Client: The target is a Mov34/MPN/PAD-1 family protein from an unclassified Microbacterium, possibly just one domain of it, and the design is a 65-residue minibinder.

Target sequence: MALKIRPRAVEAIAEVIRGGSGALETGGALFGSDSAEVIEHATTPGPKAIHGPANFSRDREHTEAESSRLYRLDRSRWIGEWHTHPATELIPSEVDLATYVRHLTDPELRFERFLALICSASAPIQVAAWRIRIVSGRVTVDSPRLEVIHPS

Starting design: MKKIELAKEKLKNKVGYINYKGKRYLVAGIRESDPEKPVVILLDKEGYVKKVEATDEILDLIMKL

Co-folded model of the target and the binder:
Amino acid sequence: MALKIRPRAVEAIAEVIRGGSGALETGGALFGSDSAEVIEHATTPGPKAIHGPANFSRDREHTEAESSRLYRLDRSRWIGEWHTHPATELIPSEVDLATYVRHLTDPELRFERFLALICSASAPIQVAAWRIRIVSGRVTVDSPRLEVIHPS
Amino acid sequence: MKKIELAKEKLKNKVGYINYKGKRYLVAGIRESDPEKPVVILLDKEGYVKKVEATDEILDLIMKL
């Protein structure tokens, strides 16, 4: 089943990438509909984010503020993350997977699956979509097609 | 500072592998949902997730990352 994304989320990601160095990872969080698997919004990294050539840590305070704002706006919930790979393939690293497992195992977060968009760090912007789940105690990684959907 | 808090601080700065009870695991995190029974979340090479008690043994391994 394809993963769906709104044009505004694509443009938000693209704007961050265009404004970045291309040599360091950048990223943010994904918000939207958990049950419908629709990415409504992508956040910026925030001013306190940590950008490395092979690692990225988003600004937690910025992301929490965005979470509250987006929930009030359209009831969007945290459903995943996006980040760039400047020099490597658009595949989750071991560090990425550890982070996703930590989220998936958090009983307070209640993720049924976690979504990841891994993007090129420069134009032309390429995006690989990933769906991560724990099924029968085992991490599974799925590579769904990413479909841009317009508001009805 | 308690040993578990030091291990949590270590994991903020470093993610890596530990060799625990004869097997290599990637450390995904420390969970304190029940503060009386904290757990370490591990991922083995075959993708299986394991939750183990956060004993001194495993915390010492984490702090050496």

How does the design sit on the target?

Consultant: All the structures and outcomes here are computed predictions, with no experimental check. The binder lays its strands against a helix of the target. Binder V15 touches target V95, Y17 hydrogen-bonds to E94, L26 rests on E94 and A98, and A28 on A98 and V101. Binder R31 forms a salt bridge with target D106 and hydrogen-bonds to the backbone of R102.

Alongside, the binder's fourth strand pairs with a target strand and its adjoining loop, through backbone hydrogen bonds from G47 to target V139 and from V49 to target G137. Between them, binder Y48 lies against target R138.

Client: What happens with S33→L, in a binder loop, together with L43→I in the third strand?

Consultant: The mutant ranks about level with the start. Leucine at 33 settles against target P107, which serine only grazed, while position 43 trades target V139 for V101. These modest hydrophobic changes bring no net gain, and neither is kept.

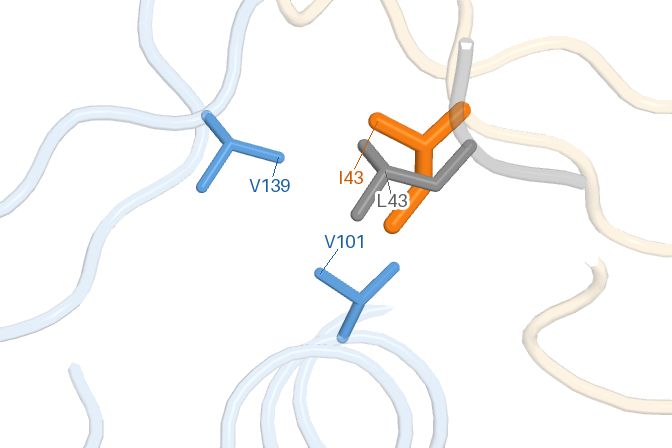
L43→I beside target V101 and V139, with the old side chain in gray, the new one in orange and target residues in blue. In every panel, a dashed line is a polar contact in that particular model; the description keeps to bonds found in a majority of the models.

Client: And I41→M, also in the third strand?

Consultant: It ranks lower. Binder I41 only brushes target V101 and T105, yet with methionine there is no reliable pose. The rigid, branched isoleucine may support the sheet better than a flexible chain does. I41 stays.

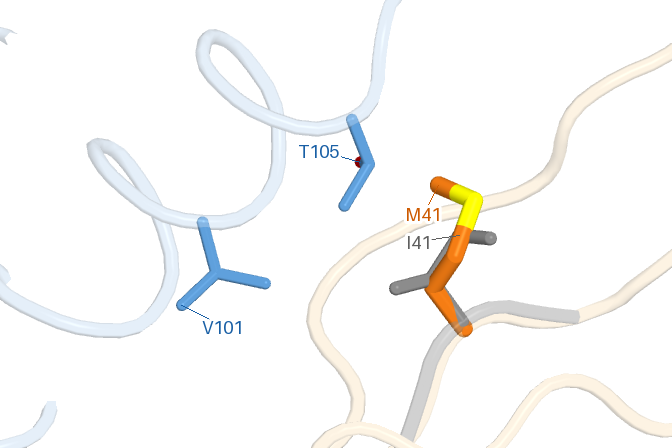
I41→M with target V101 and T105.

Client: What about G16→V in the first strand?

Consultant: That is a better predicted binder, and it becomes the best design so far. Neither residue makes steady contact with the target, though binder L43 shifts from target V139 to V101. Valine favors strands much more than glycine does, so the benefit may come from a steadier binder fold.

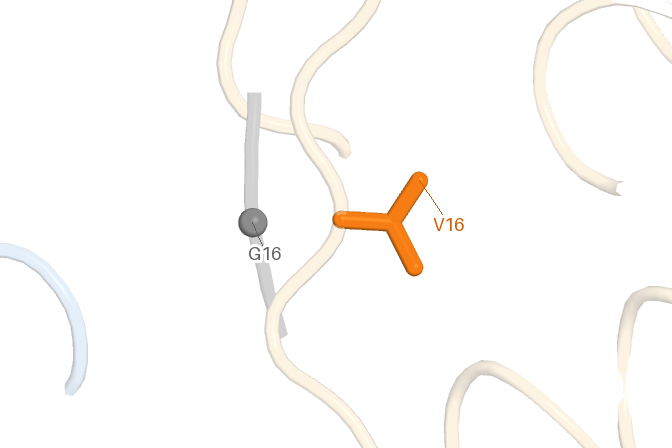
G16→V, with no target residue near enough to be drawn.

Client: With V16 in place, how does Y48→D do in the fourth strand?

Consultant: It ranks far lower and is dropped. Tyrosine lay against target R138, while the aspartate mutant has no dependable pose. An acid might seem a natural partner for arginine, but the site probably benefits more from a broad ring along the arginine side chain. Aspartate is also a poor strand former.

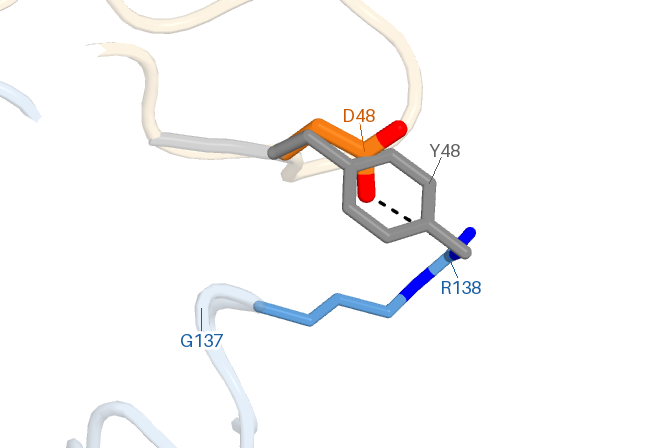
Y48→D with target G137 and R138.

Client: What does L26→I do in the second strand?

Consultant: The ranking hardly moves, so L26 stays. Isoleucine keeps the contacts with target E94 and A98 and adds V95. Meanwhile, hydrogen bonds from binder Y17 to E94 and from binder A28's backbone to R102 disappear. Either hydrophobic shape seems acceptable here.

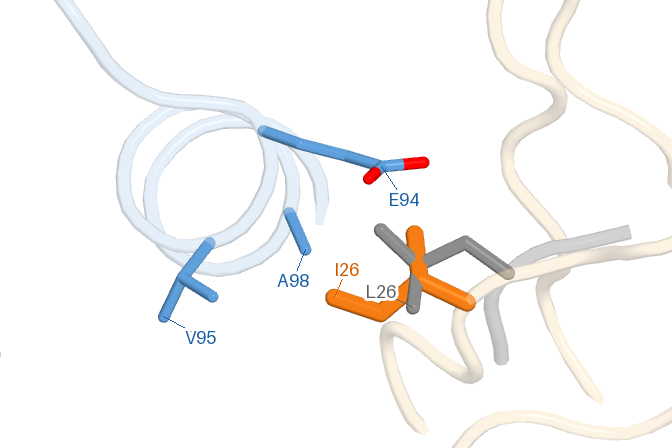
L26→I with target E94, V95 and A98.

Client: How about V15→A in a loop, paired with G47→L in the fourth strand?

Consultant: This mutant ranks higher, and both mutations enter the best design so far. Alanine at 15 retains only a light touch on target V95. Leucine at 47 keeps the backbone hydrogen bond to target V139 and adds side-chain packing against it, although binder V49 loses contact with V101. The added hydrophobic cover is a plausible cause, but this pair alone cannot assign the credit.

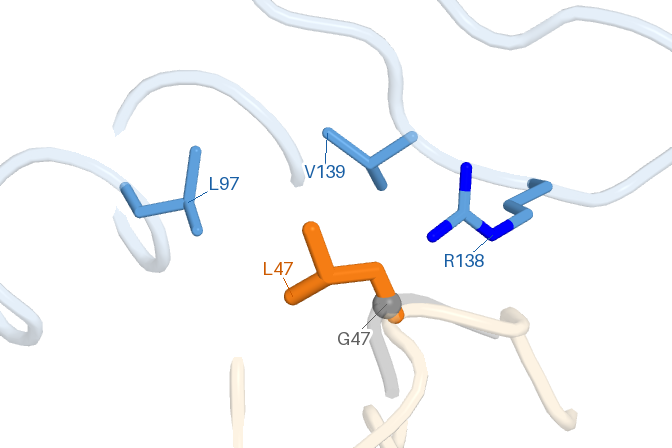
G47→L with target L97, R138 and V139.

Client: Suppose R31→K in the second strand is combined with L47→E.

Consultant: The result is a far poorer predicted binder, with no trustworthy pose, and it is discarded. Binder R31 was hydrogen-bonding to target R102 and T105 and resting on D106 and P107. Lysine keeps the charge but lacks arginine's flat, versatile bonding group. Glutamate puts a charge where leucine covered the hydrophobic target V139. Either change could be responsible, or both.

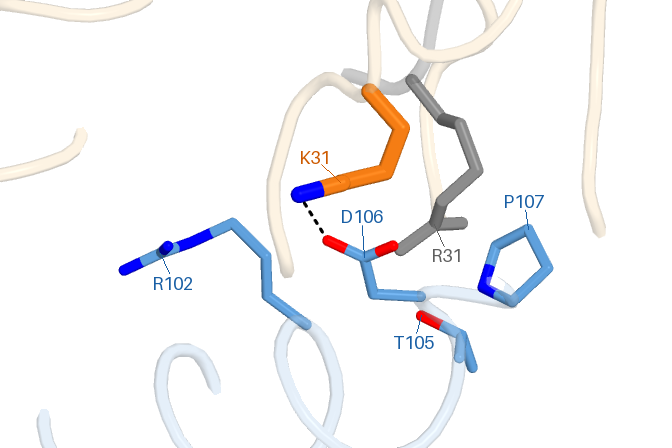
R31→K with target R102, T105, D106 and P107.

Client: What about A28→L in the second strand with V49→L in the fourth?

Consultant: That ranks far lower, and neither is kept. Binder A28 sat against target A98 and V101, while V49 touched I134 and paired with the backbone of G137. The mutant has no convincing placement. Extra bulk may hold the binder off the target, though the two effects cannot be separated.

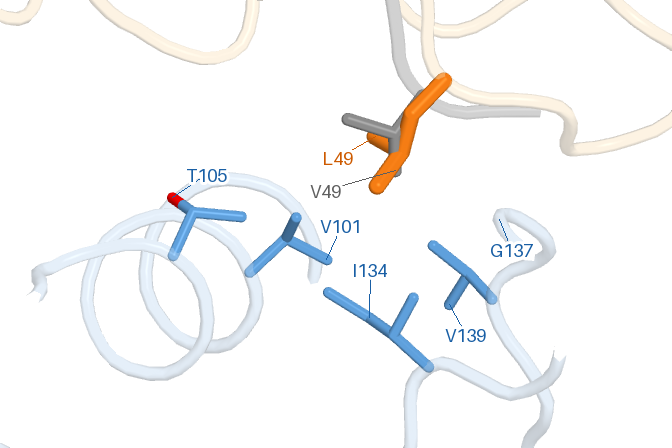
V49→L with target V101, T105, I134, G137 and V139.

Client: How does Y48→W fare?

Consultant: It ranks higher and is the best design so far. Tryptophan keeps tyrosine's contact with target R138 and extends to G137. Binder L43 also gains target A98, and V49 regains V101. The wider ring may seat this strand more snugly.

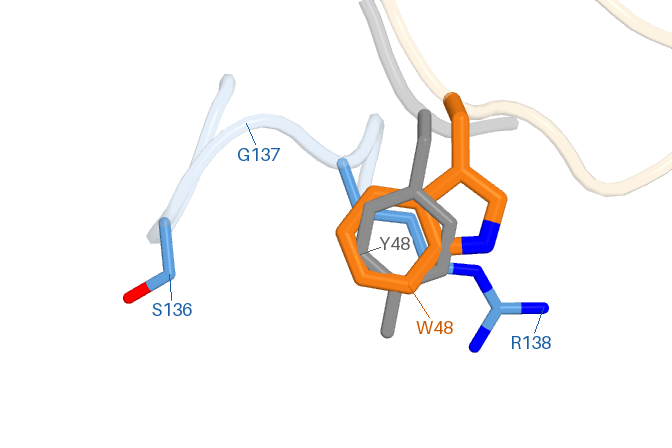
Y48→W with target S136, G137 and R138.

Client: And L47→W, right next door?

Consultant: The mutant is a much poorer predicted binder, so L47 stays. Tryptophan keeps both the backbone bond and the packing at target V139, and even reaches L97 and V141. However, binder L43 moves from target A98 and V101 to V139, and A28 loses its backbone bond to R102. The large ring may disturb the fit against the helix, so touching more of the target need not help.

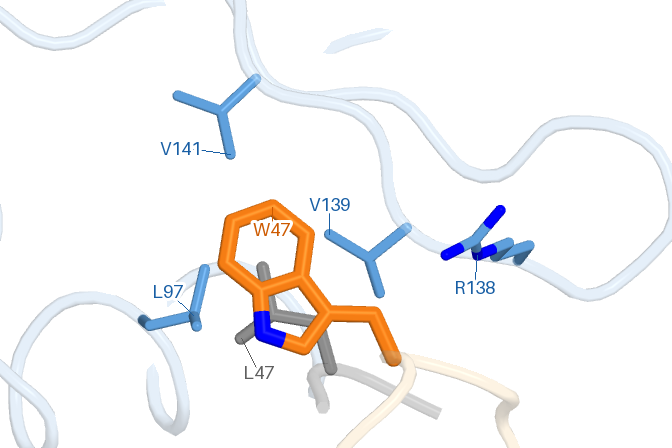
L47→W with target L97, R138, V139 and V141.

Client: What if that position returns to its original residue, with L47→G?

Consultant: It ranks far lower, and leucine is retained. The backbone bond to target V139 survives, but the side-chain packing goes, and binder L43 again leaves A98 and V101 for V139. This isolates the leucine's value in the current design. It suggests that the site needs a hydrophobic side chain of moderate size as well as backbone pairing.

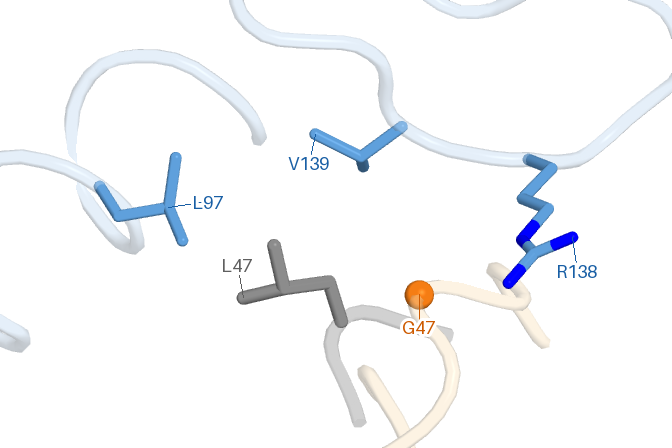
L47→G with target L97, R138 and V139.

Client: What does R31→H do?

Consultant: It gives a better predicted binder, now the best design so far. In this background, arginine had a salt bridge to target D106, a hydrogen bond to the backbone of R102, and packing on D106 and P107. Histidine gives up the salt bridge but keeps the rest, adds packing on R102 and T105, and hydrogen-bonds to both the backbone and side chain of T105. A compact polar ring seems to suit the end of this helix.

Contacts shift elsewhere too. Binder Y17 gains packing on target E94 as L26 loses it, L43 trades A98 for V139, V49 settles against G137, and A28 loses its backbone bond to R102.

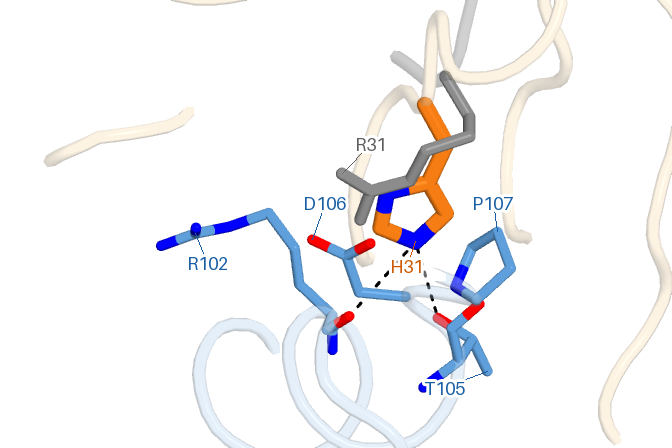
R31→H with target R102, T105, D106 and P107.

Client: With H31 carried forward, what about N13→D in a binder loop?

Consultant: The ranking is essentially unchanged. Asparagine only skimmed target N55, S57 and V95, and aspartate makes no steady contact. Those peripheral touches appear to matter little, and N13 stays.

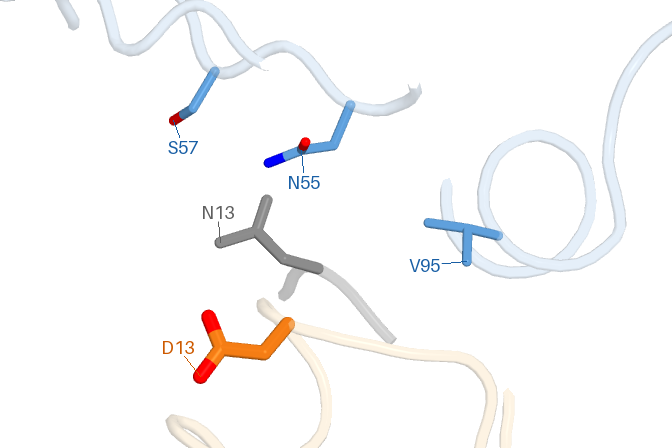
N13→D with target N55, S57 and V95.

Client: And N13→R, along with V27→A in the second strand?

Consultant: This mutant ranks about the same and is not adopted. Arginine at 13 just grazes target V95, position 27 loses its faint contact with A98, and binder A15 gains packing on E94. Position 13 seems to tolerate either charge.

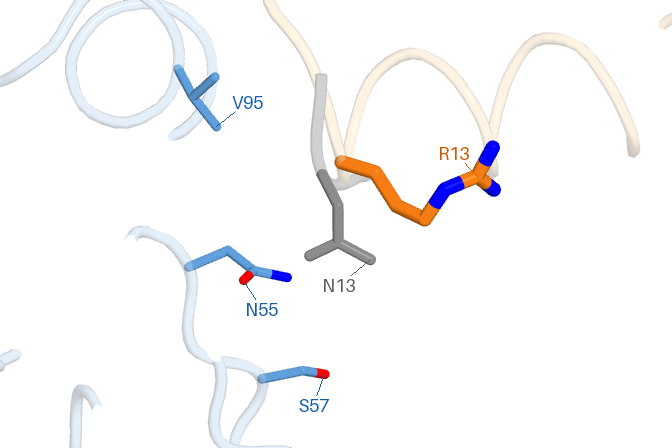
N13→R with target N55, S57 and V95.

Client: How does A28→F do with V49→L?

Consultant: It ranks far lower and is set aside. Binder A28 fitted against target A98 and V101, and V49 against I134 and G137, but the mutant finds no reliable pose. Crowding is again plausible. Since both mutants that enlarge position 28 also carry V49→L, the fault could lie at either position or both.

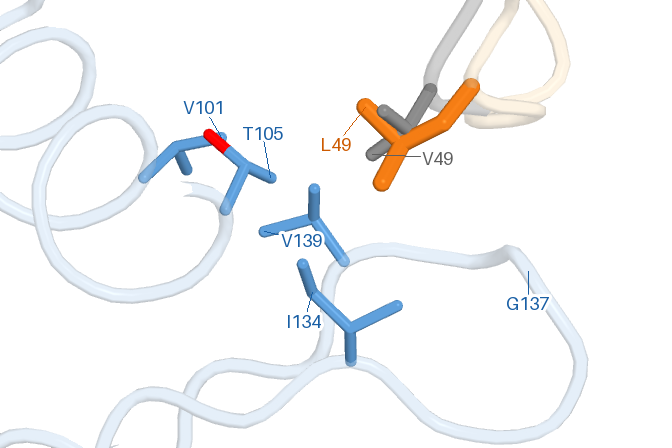
V49→L with target V101, T105, I134, G137 and V139.

Client: What about restoring the tyrosine, with W48→Y?

Consultant: It is a comparable predicted binder, so W48 remains. Tyrosine still lies against target R138, although positions 48 and 49 both lose their packing on G137. Tryptophan's earlier advantage does not show with H31 present, and the contacts do not explain why. Either aromatic ring serves in this background.

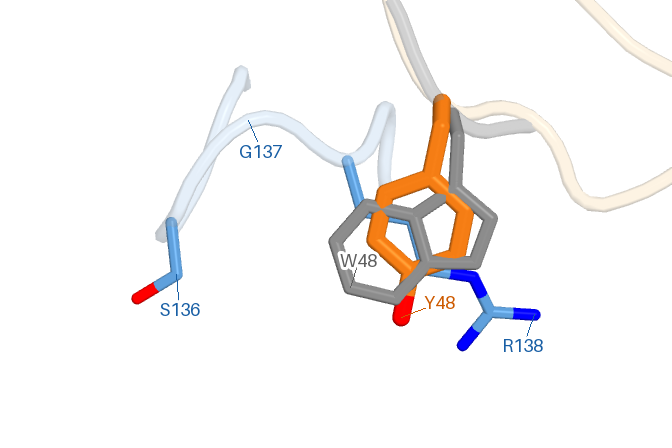
W48→Y with target S136, G137 and R138.

Client: And S33→H, in the loop after the second strand?

Consultant: There is no real change in rank, and it is not kept. Serine brushed target P107 and E108, whereas histidine presses against both and hydrogen-bonds to E108. As with leucine here, added contact brings no evident benefit, perhaps because it lies at the rim of the interface.

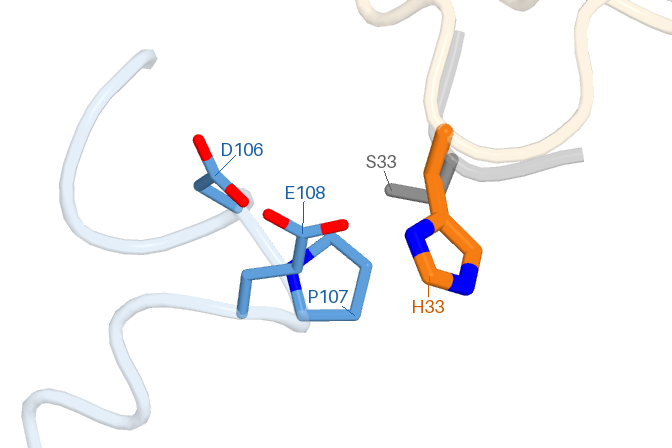
S33→H with target D106, P107 and E108.

Client: Which design comes out best overall?

Consultant: The one carrying V15→A, G16→V, R31→H, G47→L and Y48→W. It ranks far higher than the start, and its interface is predicted with confidence.

Final design: MKKIELAKEKLKNKAVYINYKGKRYLVAGIHESDPEKPVVILLDKELWVKKVEATDEILDLIMKL

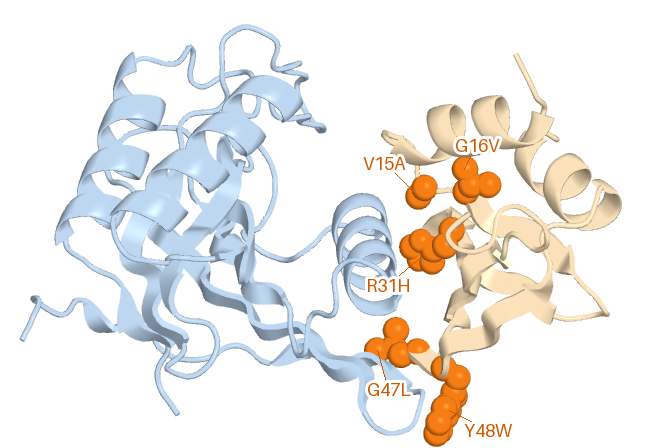
The whole final complex, with the target in pale blue, the binder in pale orange and side chains that differ from the start as orange spheres.

Client: So what does this target want from a binder?

Consultant: The predictions favor a binder strand that pairs with target G137 and V139. Along it, they favor leucine at binder 47 to cover V139, an aromatic ring at 48 against R138, and the original valine at 49 against I134.

On the target helix, the favored design has Y17 bonding to E94, and hydrophobic L26, A28, I41 and L43 covering L97, A98, V101 and T105. Histidine at binder 31 is preferred over arginine for the helix end around R102 to P107. Valine at 16 is favored over glycine, probably for the binder's own fold, while positions 13 and 33 appear tolerant.

The predictions argue against glycine or tryptophan at 47, aspartate at 48 and methionine at 41. They also disfavor R31→K combined with L47→E, and a bulky residue at 28 combined with leucine at 49.